# A nanobody against an Mth938-like domain

The target is an Mth938-like domain-containing protein from Hyphomicrobiales.

Target sequence: MSHRGSILATPSGVRKWPVTSFAEVTEDSLRPVIDEAGTIDFLLVGTGPDIAFFPPALREALKAAGITVEAMATGAAARTYNVLVAEERRVAAALIAVD

Starting nanobody, numbered sequentially rather than by an antibody scheme: QVQLVESGGGLVQAGGSLRLSCAASGSSFSAFLMGWYRQAPGKQREVVATSFRSDNIYYADSVKGRFTISRDNDKNTVDLQMNNLKPEDTADYYCRAIFPTSDDDLLDYWGQGTQVTVSS

In silico complex, binder last:
């Protein structure tokens, strides 16, 4: 199994995210992020090779947990995440794999 | 090529107010992130406030309730309204803008800075 798949990065660590396309993203697939909500202000979502629309229902579910979402293409999301982590910001990333 | 131009710095008495402005030129796309950072003499640069294109806003704890960031996505401008200024707010203030690329490295731009001095 390749480790170049989708990933979740949270304050507790980086892990494999069993989501292969943005259409598969659900509140349940983001549960590990929601479980750490007390330590996360922002979730950067990499939607794949191109930006995709983040569903309003998911955005509201995360906001109810105190987490604000920024969606963008995965490459931009990964690089923005690194910038924010270097600034010690309370950030997580959910990155859909790109080939 | 993107250029960031800051303005609005100066000398102000403690308790006073200043408004910093920054305009990014040279791109037809809205920045993902625009914000204000500061660096006091002998200290590392620190984040003050940032705003994503979606109005997802962050403030450093030291400025919450006193500073307000605002941006105009169409004009790629970001302002920082600074109220109830304290001597510890004295620093060089820098505008930053991060732009998306198609598949290249992150385009991360900094302004030249504007000095804010708060006298007691």
């Amino acid at each position: 199994m390749s480790h170049r798949g989708s990933i979740l990065a949270t304050p507790s660590g980086v892990r494999k995210w069993p989501v292969t396309s943005f259409a598969e993203v659900t509140e349940d697939s983001l549960r590990p992020v929601i479980d750490e909500a007390g330590t996360i202000d922002f979730l950067l979502v990499g939607t794949g090779p191109d930006i995709a629309f983040f569903p309003p229902a998911l955005r509201e579910a995360l906001k109810a947990a105190g987490i604000t979402v920024e969606a963008m293409a995965t490459g931009a999301a990964a690089r923005t995440y690194n910038v924010l982590v270097a600034e010690e910001r309370r950030v997580a990333a959910a990155l859909i794999a790109v080939d | 090529q993107v250029q960031l131009v800051e303005s609005g710095g100066g000398l102000v008495q403690a308790g006073g107010s200043l408004r910093l402005s920054c305009a990014a030129s040279g791109s037809s796309f809205s920045a993902f992130l625009m914000g204000w950072y500061r660096q006091a003499p002998g200290k590392q640069r620190e984040v003050v406030a940032t705003s994503f294109r979606s109005d997802n806003i962050y403030y450093a704890d030291s400025v919450k309730g006193r500073f307000t960031i605002s941006r105009d996505n169409d004009k790629n401008t970001v302002d920082l309204q600074m109220n109830n200024l304290k001597p510890e707010d004295t620093a060089d203030y820098y505008c930053r803008a991060i732009f998306p690329t198609s598949d290249d490295d992150l385009l991360d731009y900094w302004g030249q800075g504007t000095q804010v001095t708060v006298s007691s």

All structures and outcomes here are computed predictions about the binding interface, not measurements.

## CDR2 and the target's F42, E70 and R89

The first candidate carries N56Y, replacing a CDR2 asparagine that rests against the target's F42 and E70. It is predicted to bind better and becomes the baseline. The nanobody shifts, and its tyrosine lies against target D41, F42 and T68, while binder F52 reaches target L84 and binder R53 forms a salt bridge with E70. A ring probably covers the surface around F42 better than a small amide does.

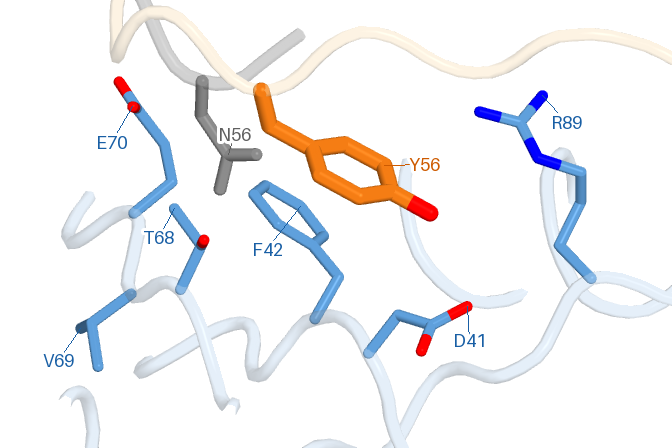
N56Y near target D41, F42, T68 and E70, with the old side chain gray, the new one orange and target residues blue. Throughout, dashed lines are the polar contacts of just the one model drawn; the description keeps to bonds found in a majority of the models.

Y58E puts an acid in place of a tyrosine that leans on target R89. Predicted binding is about the same, and the baseline keeps Y58. The glutamate pairs with R89 but also sits close to target D41, so repulsion may cancel the gain.

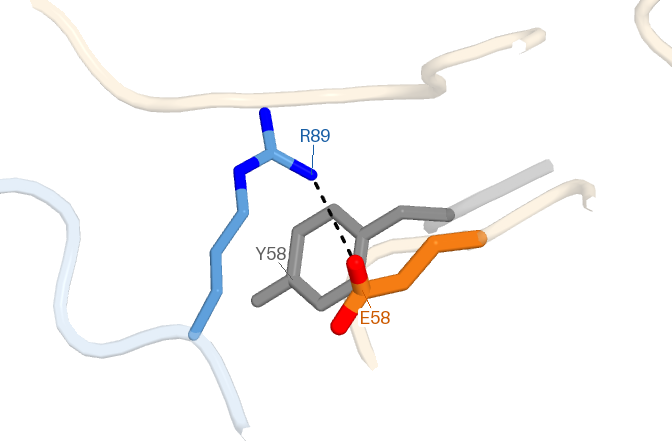
Y58E beside target R89.

R53I replaces the arginine that now pairs with target E70. This candidate is expected to be a weaker binder and is set aside. The model cannot place it reliably; the loss of a positive charge opposite E70 is a plausible cause.

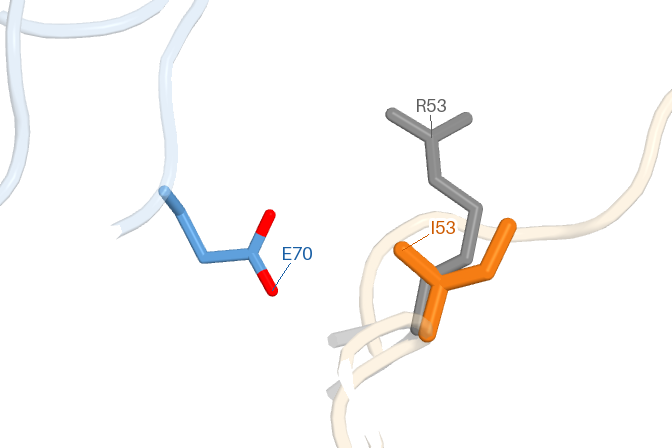
R53I beside target E70.

## The base of CDR3 and the target's E87

R96K exchanges one basic residue for another at the binder's salt bridge to target E87. By the model, the nanobody is far less likely to bind, and no dependable binding geometry emerges. Charge alone seems insufficient: lysine lacks arginine's reach and its flat array of hydrogen-bond donors.

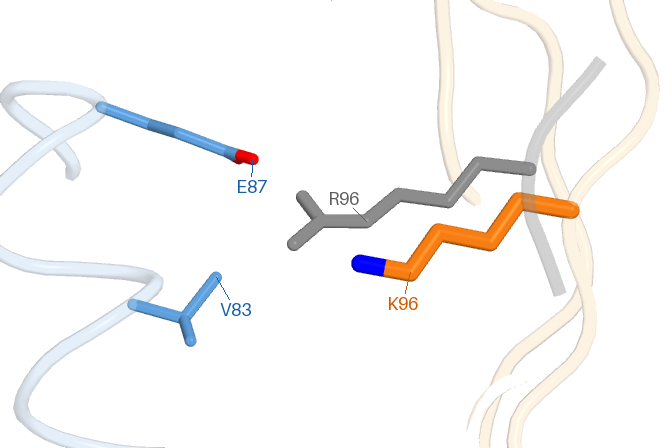
R96K near target V83 and E87.

R96I substitutes a branched hydrocarbon for the same partner of target E87. Predicted binding is far worse, again with an uncertain placement. Isoleucine cannot pair with an acid, and the two results together suggest a specific need for arginine. R96 stays.

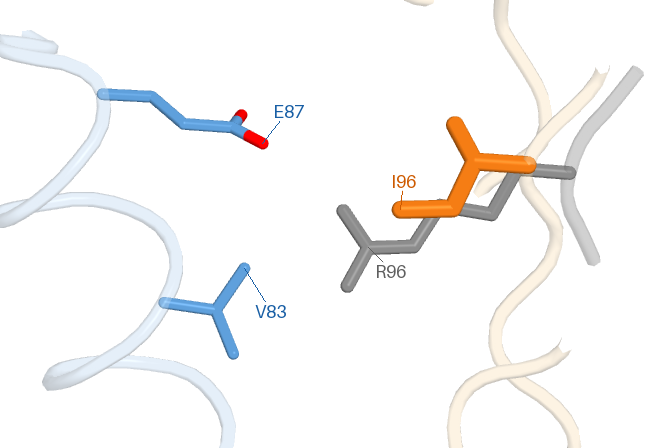
R96I near target V83 and E87.

## The CDR2 tyrosines and the CDR3 contacts around target R79

Y56F removes the hydroxyl from the ring lying against target D41, F42 and T68. The candidate is expected to bind about as well as the baseline, which retains tyrosine. Phenylalanine still touches D41 and F42, though not T68, suggesting that the ring supplies most of this position's value.

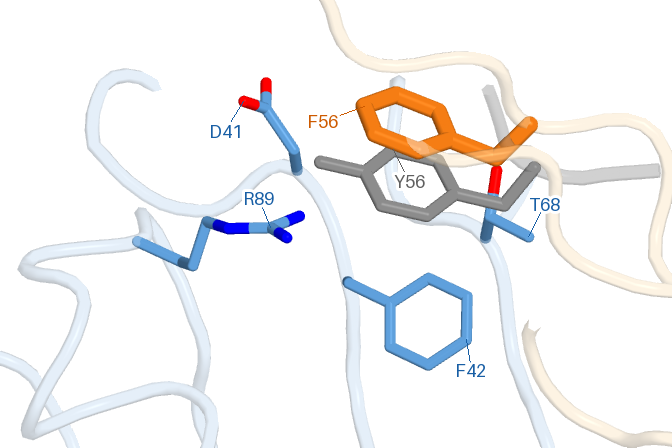
Y56F among target D41, F42, T68 and R89.

L106W enlarges a CDR3 leucine that sits on the target's helical residues A76, R79 and T80. The result is expected to be a stronger binder and is carried forward. Tryptophan covers target A76, R79 and V83, with a hydrogen bond to T80 and a backbone hydrogen bond to R79. Binder S54 also gains a backbone hydrogen bond with target E70. A broad ring that can donate a hydrogen bond probably suits this partly polar helix face.

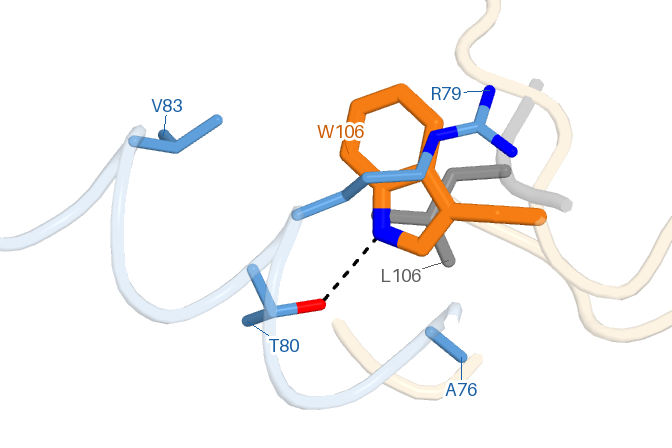
L106W against target A76, R79, T80 and V83.

Y58D tries a shorter acid in place of the tyrosine resting on target R89. It is predicted to bind worse, so Y58 remains. Aspartate does form a salt bridge with R89, as glutamate did, yet neither acid helps. An exposed ion pair may not repay the lost aromatic contact and the cost of shedding water.

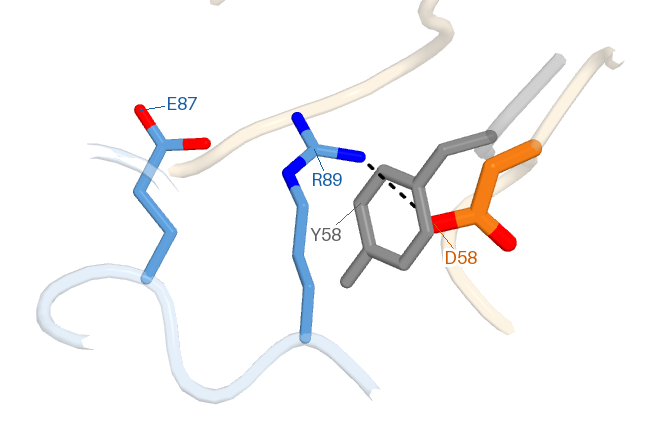
Y58D near target E87 and R89.

D104N neutralizes a CDR3 aspartate that forms a salt bridge with target R79 in the current baseline. The model makes this candidate more likely to bind, and it becomes the new baseline. Asparagine finds different partners, hydrogen bonding to target D50 and touching A73. An amide can presumably settle beside D50, where an acid would be repelled.

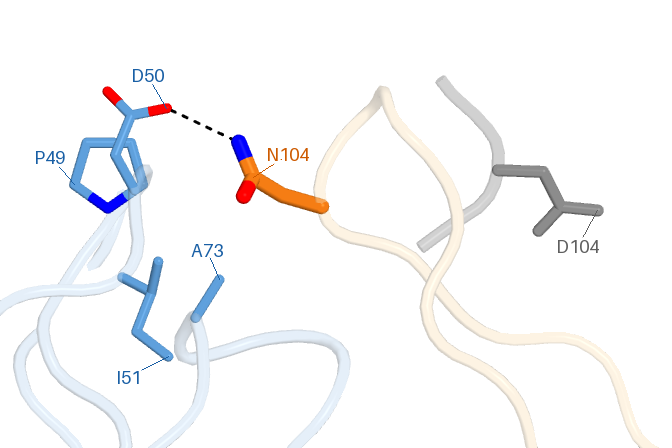
D104N near target P49, D50, I51 and A73, with the old binder laid onto the new pose.

Y56N/N104G/W106L changes three sites together. Binder Y56 touches target F42 and T68 and now hydrogen bonds to R89; binder N104 meets D50 and A73; and binder W106 spans A76, R79, T80 and V83. The candidate is predicted to bind far worse and is dropped. The asparagine keeps only F42, the glycine merely grazes A76, and the leucine sits on the helix without hydrogen bonds or contact with V83. Binder S54 also loosens its hold on target E70. These losses fit the earlier results, although no substitution's share can be separated.

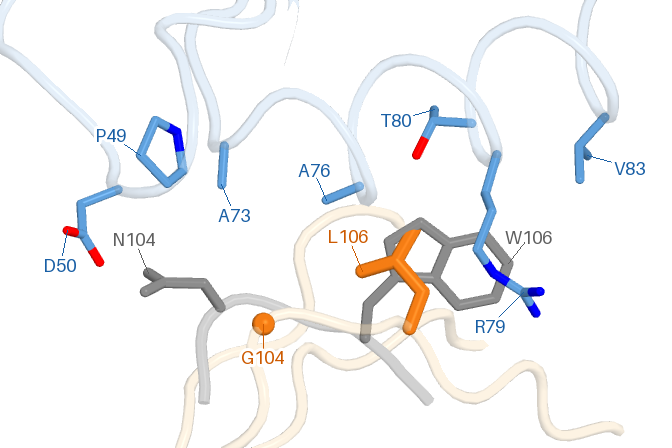
N104G/W106L near target D50, A73, A76, R79, T80 and V83.

## CDR2 and the target strand bearing E70

F52M/S54L/Y58L introduces aliphatic side chains across CDR2. In the baseline, F52 nestles against target F42, T80 and L84, S54 hydrogen bonds to target E70, and Y58 leans on target R89. A much weaker binder is expected, and the baseline stands. In a shifted pose, the methionine retains only L84, the leucine at 54 touches T68 instead of E70, and the leucine at 58 still meets R89. Reduced packing and lost hydrogen bonds probably both contribute, but no single substitution can be blamed.

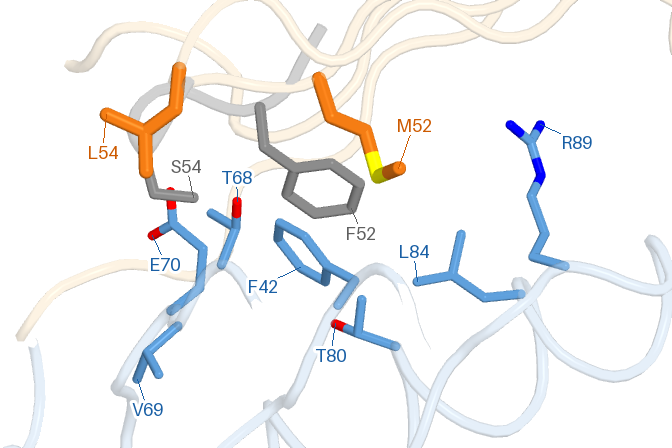
F52M/S54L near target F42, T68, E70, T80 and L84.

S54D changes only the serine that hydrogen bonds to target E70. Binding becomes far less likely by the model, and serine is kept. There is no trustworthy complex to inspect, but a carboxylate so near E70 would probably repel it.

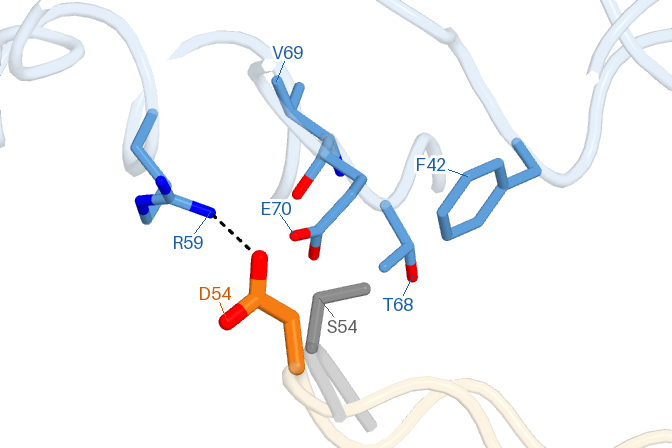
S54D near target F42, T68, V69 and E70.

## CDR1 and CDR3 around the target's M72 and A76

F32K puts a charge in place of the CDR1 phenylalanine that contacts target M72. This candidate is predicted to bind far worse and is not kept. Its position on the target is unresolved. With the rest of the baseline unchanged, lysine may give up a nonpolar contact without securing a replacement.

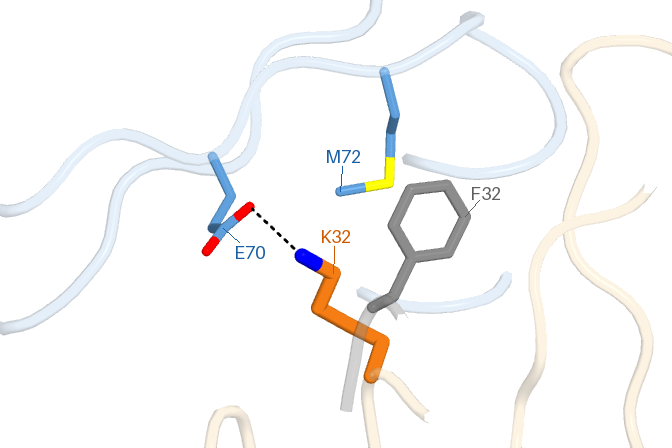
F32K beside target E70 and M72.

P100V replaces a CDR3 proline that has no consistent contact with the target. The nanobody is expected to be a far weaker binder, so the baseline is unchanged. It adopts a different pose, with valine against target I7 and Y81 and a backbone hydrogen bond to N82. Proline restricts the backbone, and in this sequence it may help hold the loop in shape.

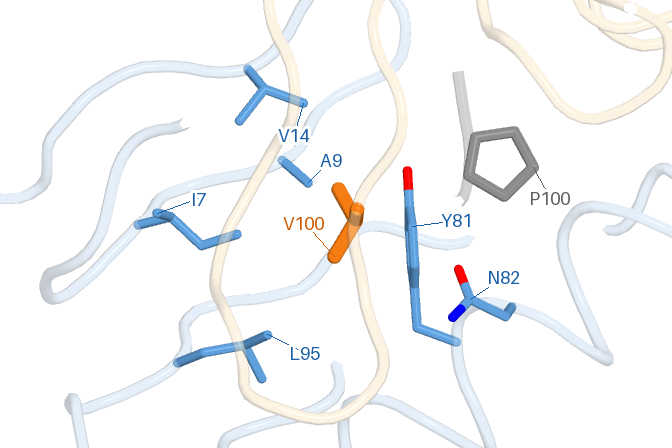
P100V near target I7, Y81 and N82, with the old binder laid onto the new pose.

F32K/P100V/S102R combines those two substitutions with another in CDR3. Binder F32 touches target M72, while neither P100 nor S102 has a lasting partner on the target. The combination is predicted to bind better and becomes the baseline. Lysine now forms a salt bridge with target E70, as binder R53 loses its own, and valine rests on target A76. Binder N104 adds a hydrogen bond to the backbone of target P49, although binder D105 loses a salt bridge to R79.

The new R102 makes no persistent contact, so the contacts do not explain why two individually damaging substitutions succeed here. The three may jointly alter loop shape or charge balance, and the gain can be credited only to the set.

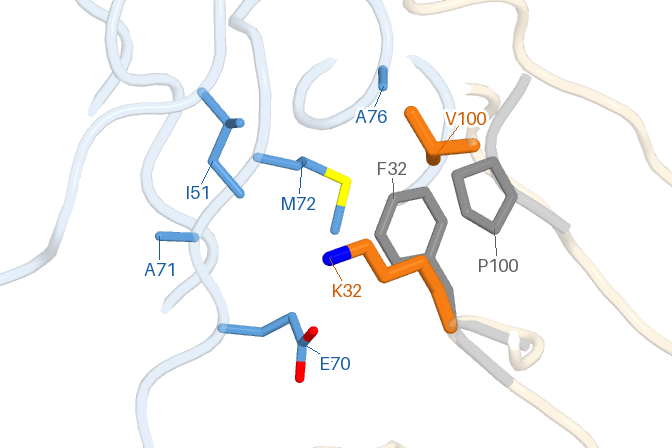
F32K/P100V near target E70, M72 and A76.

W106K replaces the tryptophan that covers target A76, R79, T80 and V83 and hydrogen bonds to T80. By the model, this candidate is far less likely to bind, and W106 stays. No reliable pose is found. Lysine probably covers the helix less well than either tryptophan or leucine, and it would bring a positive charge close to target R79.

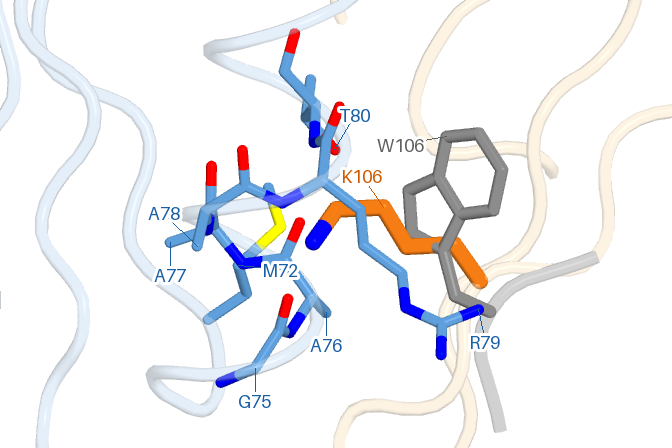
W106K near target A76, R79 and T80, with the variant laid onto the earlier design's pose.

## The interface as a whole

The best design carries F32K/N56Y/P100V/S102R/D104N/L106W. It is predicted to bind far better than the starting nanobody, and its interface is modelled with confidence.

Final sequence: QVQLVESGGGLVQAGGSLRLSCAASGSSFSAKLMGWYRQAPGKQREVVATSFRSDYIYYADSVKGRFTISRDNDKNTVDLQMNNLKPEDTADYYCRAIFVTRDNDWLDYWGQGTQVTVSS

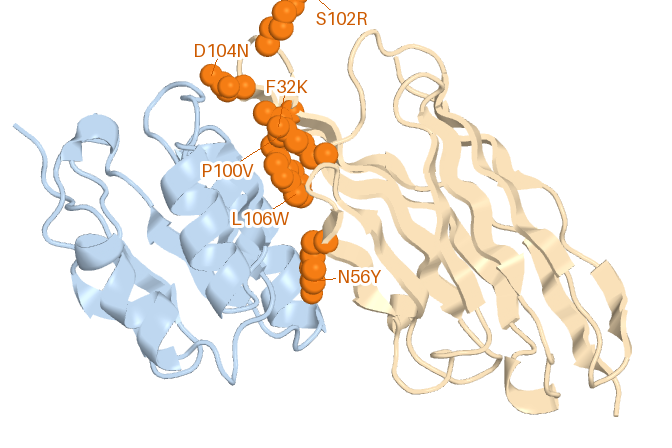
The final complex, with the target pale blue, the binder pale orange and side chains that differ from the start as orange spheres.

The predictions favor aromatic side chains on two parts of this target: tryptophan at binder position 106 on the helix from A76 to V83, and tyrosine or phenylalanine at 56 over F42. Binder F52 spans the two surfaces, though it is never tested alone. Around them, the predictions favor specific partners for the target's acids: arginine at 96 for E87, serine at 54 for E70, and a neutral amide at 104 for D50. A positive partner for E70 also appears useful, whether binder R53 or K32, but K32 is favored only in the company of V100 and R102.

The predictions disfavor aspartate at binder positions 54 and 58, lysine or isoleucine at 96, lysine at 106, the aliphatic set F52M/S54L/Y58L, and either F32K or P100V alone. A salt bridge is not in itself a gain: binder Y58 does at least as well as an acid against target R89, and binder position 104 does better without its bridge to target R79.